Engineer: The target is a DUF115 domain-containing protein from Bacteroides, possibly just one domain of it. The site mixes aromatic and aliphatic side chains with charged ones, so how does a 77-residue minibinder cover the greasy parts without stranding a charge?

The target sequence is: MISDFNGTAMKRIIKAVVNGSKCLFKSLLFCYFRLREKFLYGHYEFSYSSQNKGKRIYILCNGPSLKQDLPELMNDKLFMEEDKICVNYFFYNEVIRELKPTIYCLADPCLFKTAHIGIFNEINGIVDWDMQLIIPLYGSEIIKTIKSMLTNKHITLVAISALLYTGFEKSRYKSWKAGHSVPSFVNISVMASYVALNMGFSDIYLYGVEHTFFENMGVDDENRLYLTDSHFYGSEKRYVLRDGQHWHIKDWLYDKYLTFLEHERIRGYADYLGATIVNCTKNSLIDAYVRLSQIKKYT

The starting binder is: DAAEQLREFLAERAEKYPEDALEYALLFLAFLLLSLYYRIFGDDDDDRYIVSFEDGTVLVISFDPRGRRPRIRIFRR

Analyst: It lays its second helix and its strands against the target's helices and loops. All structures and binding outcomes here are computed, not measured. Each variant is built on the running best and compared with it.

Engineer: If we make p.Arg77Val at the binder's C-terminus, does binding suffer?

Analyst: No, it is predicted to hold steady. Arg77 rests against the target's Ile142 and hydrogen-bonds through its backbone to Thr114. Valine loses that bonding and only grazes Ile142, so these terminal contacts seem dispensable. The starting design remains the running best.

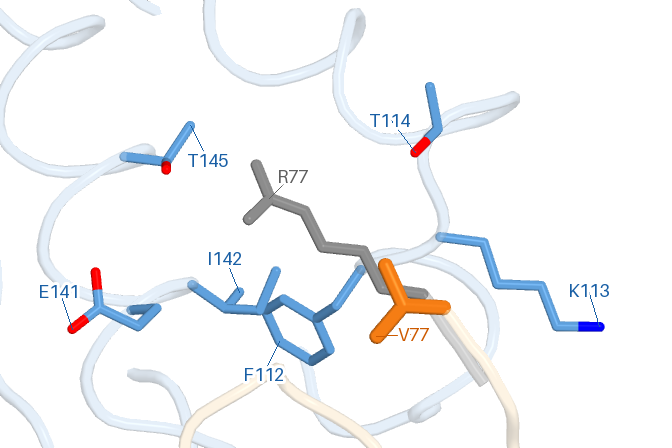
The p.Arg77Val site near target Thr114 and Ile142, with the old side chain gray, the new one orange and target residues blue. The close-ups each come from a single predicted structure, whose polar contacts are dashed; the text follows the consensus of the predictions, so the two can differ.

Engineer: If the binder carries p.Phe53Pro in its first strand, does binding get stronger?

Analyst: No, the prediction is far worse, with no dependable bound arrangement. Phe53 only brushes the target's Arg36, Tyr41, Tyr138 and Gly139. Proline lacks an amide hydrogen and restricts the backbone, so it may distort the strand itself. We keep phenylalanine.

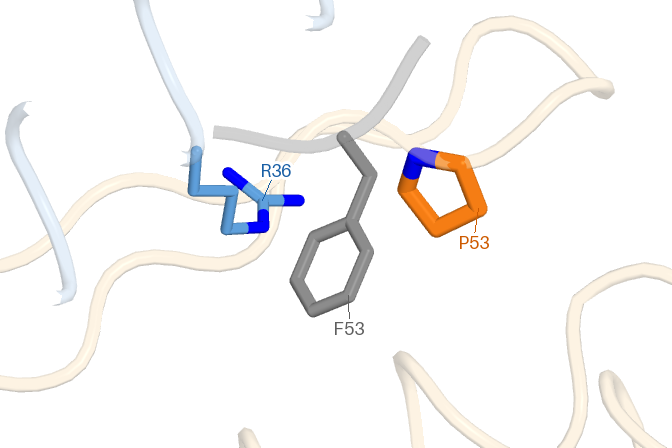
The p.Phe53Pro site with target Arg36.

Engineer: Estimate whether p.Leu34Ala, in the second helix, improves, impairs or maintains binding.

Analyst: It likely improves binding, and becomes the running best. Leu34 lies against the target's Leu29 and Phe33, whereas alanine meets Phe25. The binder's Leu27 now reaches Phe33, although some contacts elsewhere disappear. The smaller side chain may let the two helices settle together differently.

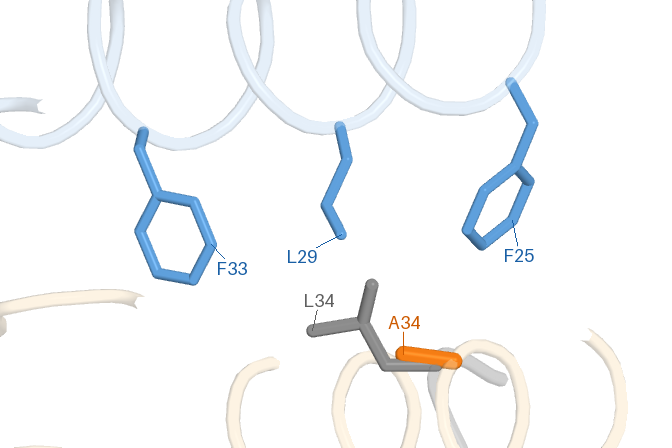
The p.Leu34Ala site with target Phe25, Leu29 and Phe33.

Engineer: I'm tempted to drop p.Tyr49Phe, in the first strand, from the panel. Would I miss a better binder?

Analyst: No, drop it; predicted binding declines. Either ring sits against the target's Leu29 and Phe33, while the neighbouring binder residue Ile50 loses touch with target Leu164. The hydroxyl may help position the strand, but the ring's own contacts don't explain the decline.

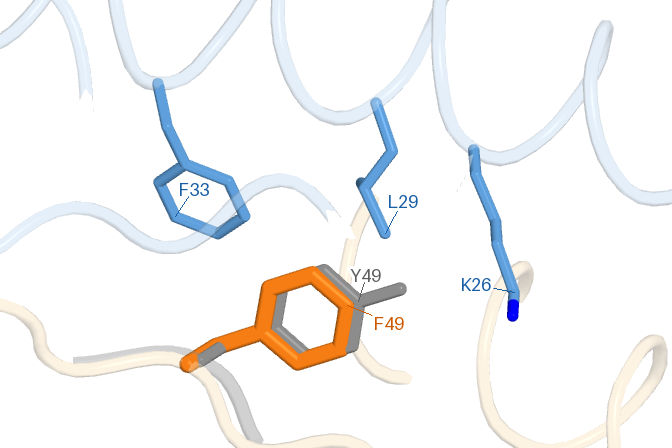
The p.Tyr49Phe site with target Lys26, Leu29 and Phe33.

Engineer: Does binding suffer if we combine p.Asp55Arg, in a loop, with p.Arg77Phe?

Analyst: Yes, it is predicted to suffer, so neither is kept. Asp55 hardly reaches the target's Glu141, while arginine lies against it and makes a backbone hydrogen bond. Phe77 adds target Pro109, Phe112 and Lys113 to the existing Ile142 contact. Yet the binder's Ile50 leaves Leu164 and its Pro65 leaves Tyr254. Local gains may cost fit elsewhere, though neither mutation can be blamed alone.

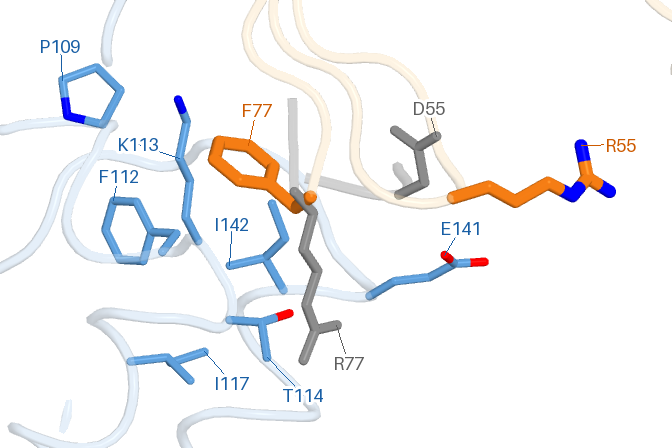
The p.Asp55Arg and p.Arg77Phe sites with target Pro109, Phe112, Lys113, Glu141 and Ile142.

Engineer: Would p.Phe53Leu make binding stronger?

Analyst: No, it is expected to stay about the same. Leucine skims the same target residues as phenylalanine, including Arg36 and Tyr41. The position apparently accepts a nonpolar side chain without a ring. The running best is unchanged.

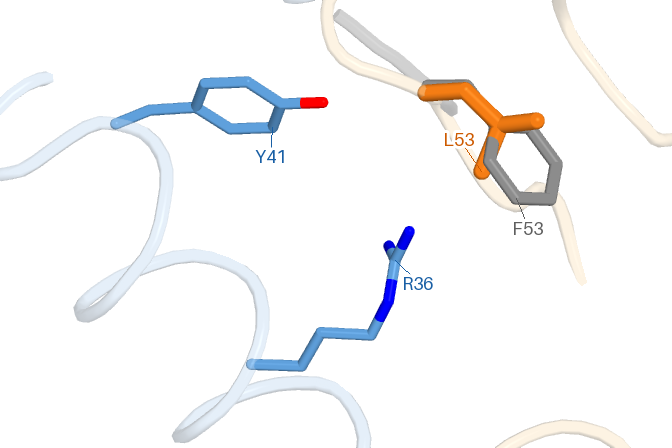
The p.Phe53Leu site with target Arg36 and Tyr41.

Engineer: What is your estimate for p.Glu23Tyr, in the second helix?

Analyst: It likely impairs binding severely, and no reliable complex emerges. Glu23 forms a salt bridge with the target's Arg36. Tyrosine replaces that flexible, polar partner with a bulky ring that may not fit, though without a trustworthy structure this is conjecture. Glutamate stays.

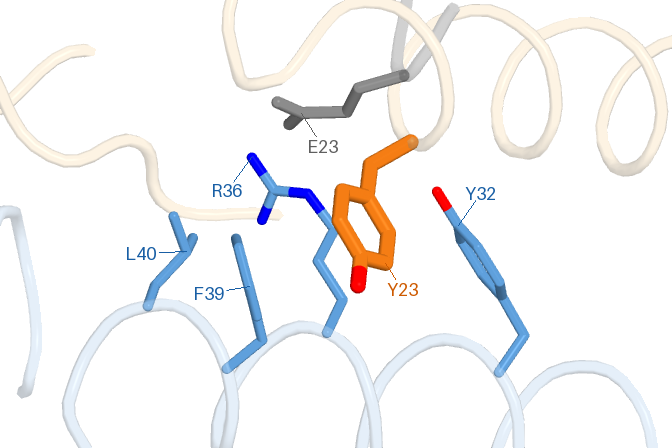
The p.Glu23Tyr site with target Tyr32, Arg36, Phe39 and Leu40.

Engineer: Would skipping p.Glu54Lys, in the loop after the first strand, mean missing a better binder?

Analyst: Yes, keep it; it is predicted to bind better and becomes the running best. Glu54 contacts the target's Tyr41 but also puts a negative charge near Glu141. Lysine gives up Tyr41, preserves the backbone pairing with Glu141 and lies against that residue. Relief of charge repulsion is a plausible reason.

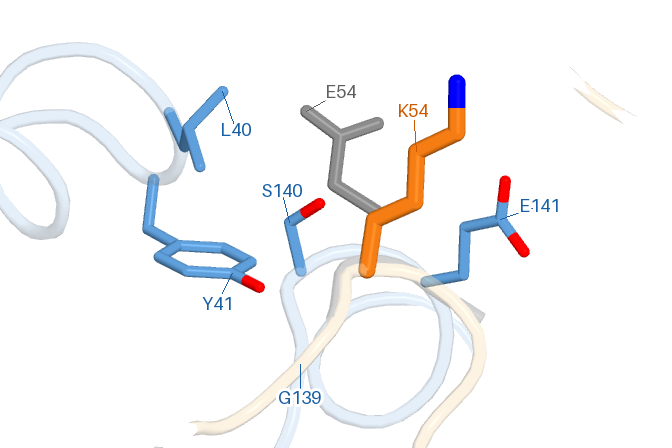
The p.Glu54Lys site with target Tyr41, Ser140 and Glu141.

Engineer: If we make p.Leu26Ile in the second helix, does binding suffer?

Analyst: No, it should hold steady, by the prediction. Both isomers touch the target's Tyr32, which seems indifferent to where the side chain branches. The running best retains leucine.

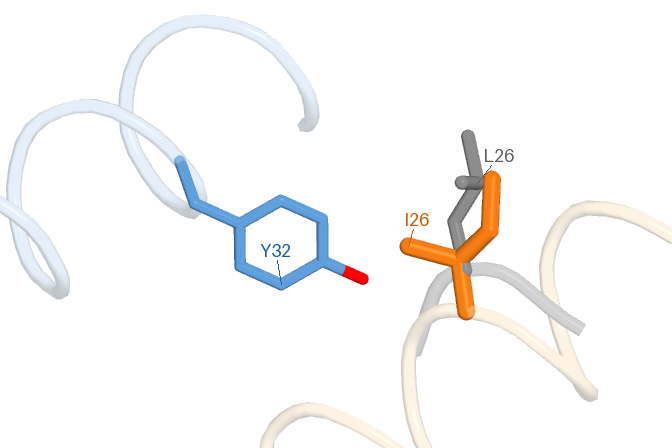
The p.Leu26Ile site with target Tyr32.

Engineer: With p.Tyr37Phe, further along that helix, does binding get stronger?

Analyst: Yes, predicted binding strengthens, giving a new running best. Tyr37 hydrogen-bonds to the backbone of target Lys22 and leans on Lys22 and Phe25. Phenylalanine loses the bond but keeps the packing, while the binder's Phe41 regains contact with Lys22. The hydroxyl may not repay the cost of shedding its water.

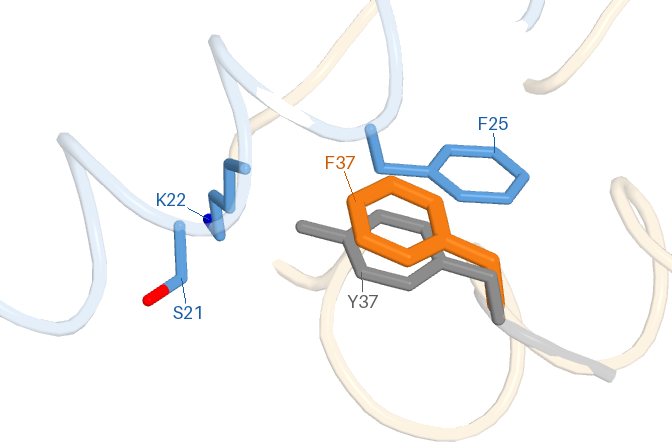
The p.Tyr37Phe site with target Ser21, Lys22 and Phe25.

Engineer: Does the reversion p.Lys54Glu improve, impair or maintain binding?

Analyst: It likely impairs it, so lysine stays. Glutamate keeps the backbone pairing with target Ser140 and Glu141, but trades side-chain contact with Glu141 for Leu40. Salt bridges also reshuffle around the binder's Asp45. This supports the inference that an acid is unwelcome beside Glu141.

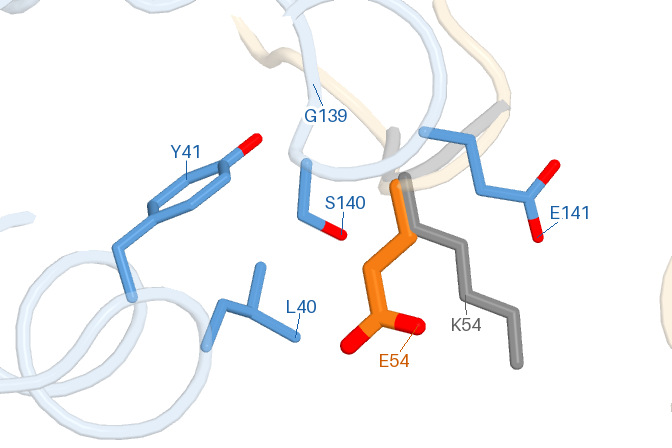
The p.Lys54Glu site with target Leu40, Ser140 and Glu141.

Engineer: I'm tempted to drop the pair p.Phe41Trp and p.Lys54Pro. Would I miss a better binder?

Analyst: Yes, the pair is predicted to bind better and becomes the running best. Trp41, at the end of the second helix, holds the same packing and backbone hydrogen bond to target Lys22 as phenylalanine. Pro54 nestles against target Tyr41 and Glu141, and its backbone pairing shifts from Ser140 and Glu141 to Glu141 and Ile142. The binder's Tyr49 also gains a hydrogen bond to target Thr166. A broader ring or a stiffer loop could help, but their effects can't be separated.

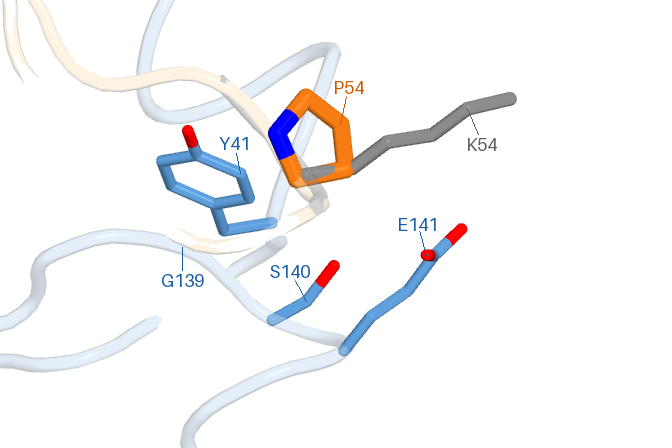
The p.Lys54Pro site with target Tyr41, Gly139, Ser140 and Glu141.

Engineer: Would binding suffer with p.Phe37Trp?

Analyst: No, the modelled binding is about level. Phe37 now touches the target's Lys22, Phe25 and Lys26, while tryptophan keeps only Lys22 and Phe25. The larger ring seems to fit without adding anything, so phenylalanine remains.

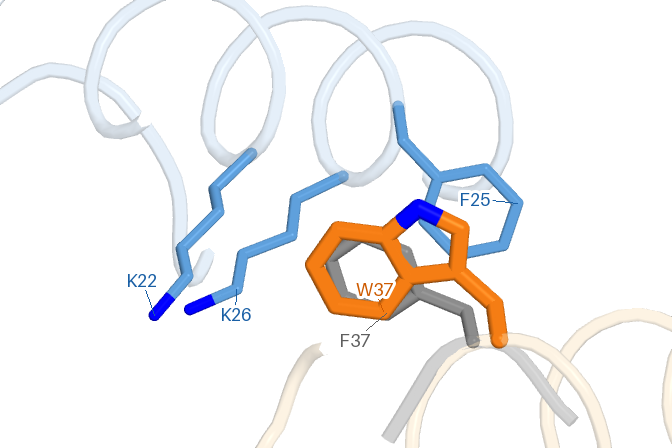
The p.Phe37Trp site with target Lys22, Phe25 and Lys26.

Engineer: Does p.Asp45Ser, in the loop before the first strand, strengthen binding?

Analyst: No, it is predicted to stay about the same. Aspartate's salt bridge with target Lys26 becomes a hydrogen bond from serine. A neutral polar partner appears sufficient, perhaps because the binder's Asp47 also pairs with that lysine. The running best keeps Asp45.

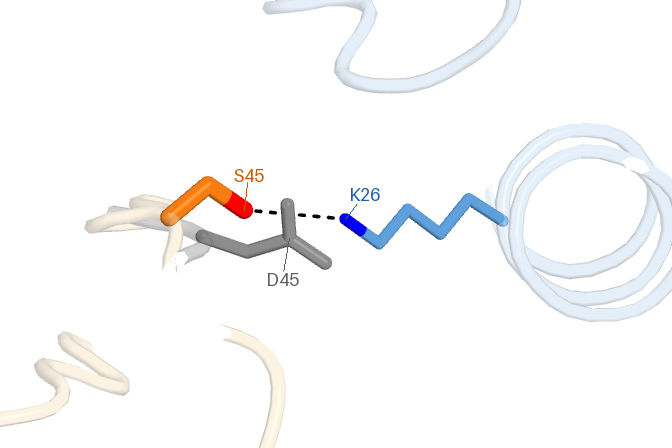
The p.Asp45Ser site with target Lys26.

Engineer: How do you estimate p.Arg48Asp, in the first strand?

Analyst: It likely impairs binding and is not carried forward. Arg48 makes only glancing contact with target Leu164 and Thr166, and aspartate with Leu164 alone. Nearby, the binder loses its Asp45 salt bridge to Lys26 and its Tyr49 hydrogen bond to Thr166. Another negative charge in an already acidic stretch may unsettle the loop.

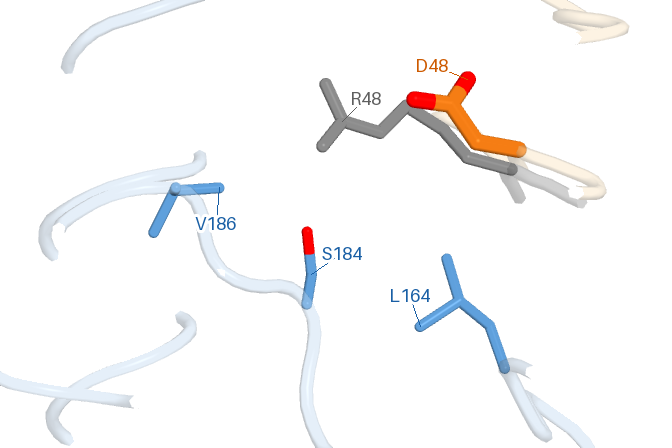
The p.Arg48Asp site with target Leu164, Ser184 and Val186.

Engineer: If I leave p.Phe53Tyr out, am I missing a better binder?

Analyst: No, predicted binding falls sharply, so phenylalanine stays. Both residues make a backbone hydrogen bond to target Tyr41. Farther away, the binder's Phe37 and Asp45 lose their hold on target Lys26. The local contacts don't explain so large a drop. Since leucine is tolerated, the hydroxyl may be intruding into a tight, nonpolar space.

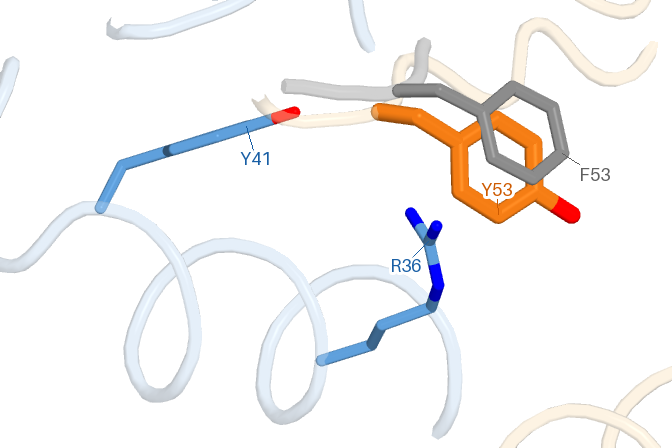
The p.Phe53Tyr site with target Arg36 and Tyr41.

Engineer: If we make p.Glu23Gln, does binding suffer?

Analyst: No, it is expected to hold steady, leaving the running best unchanged. Glutamine replaces the salt bridge to target Arg36 with a hydrogen bond and also touches Leu40. Set beside the tyrosine result, this suggests that shape and hydrogen bonding matter more here than charge.

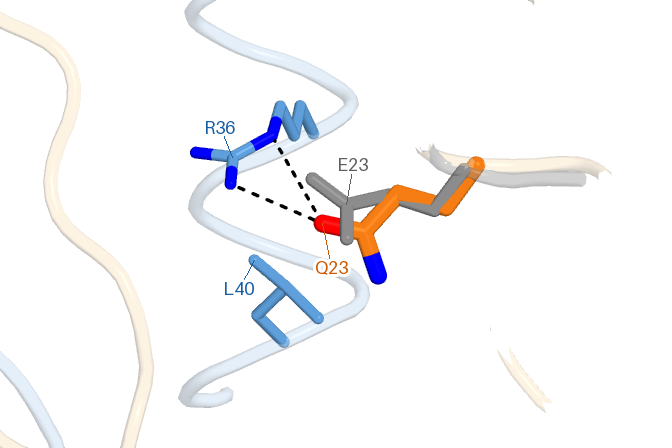
The p.Glu23Gln site with target Arg36 and Leu40.

Engineer: Which design is best overall?

Analyst: The one carrying p.Leu34Ala, p.Tyr37Phe, p.Phe41Trp and p.Glu54Pro relative to the start. It is predicted to bind far better than the starting design, with a confidently modelled interface.

Its sequence is: DAAEQLREFLAERAEKYPEDALEYALLFLAFLLASLFYRIWGDDDDDRYIVSFPDGTVLVISFDPRGRRPRIRIFRR

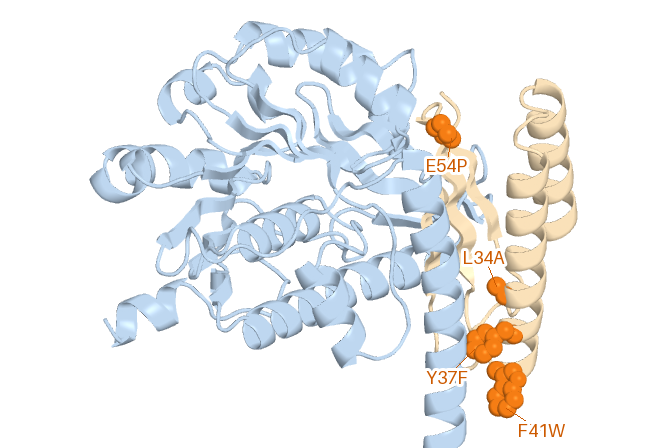
The whole final complex, with the target pale blue, the binder pale orange and side chains that differ from the start as orange spheres.

Engineer: So what does this target want from a binder?

Analyst: Along the binder's second helix, the predictions favor a slim polar residue at 23, glutamate or glutamine, facing target Arg36. They favor small alanine over leucine at 34, and phenylalanine or tryptophan at 37 against target Lys22 and Phe25. An aromatic at 41 also covers Lys22, and an acid or serine at 45 meets Lys26.

In the first strand, they favor tyrosine at 49, which lies on target Leu29 and Phe33 and bonds to Thr166, and phenylalanine or leucine at 53. Position 54 pairs its backbone with target Glu141 and does better with lysine, or with proline alongside Trp41. The binder's Ile50, Val51, Ser52 and Phe75 also carry the modelled interface, though their preferences are untested.

The predictions disfavor tyrosine at 23, proline or tyrosine at 53, phenylalanine at 49, aspartate at 48, glutamate at 54, and Arg55 combined with Phe77. They also warn against judging by contact alone, since a residue that scarcely meets the target can still be among the most sensitive to change.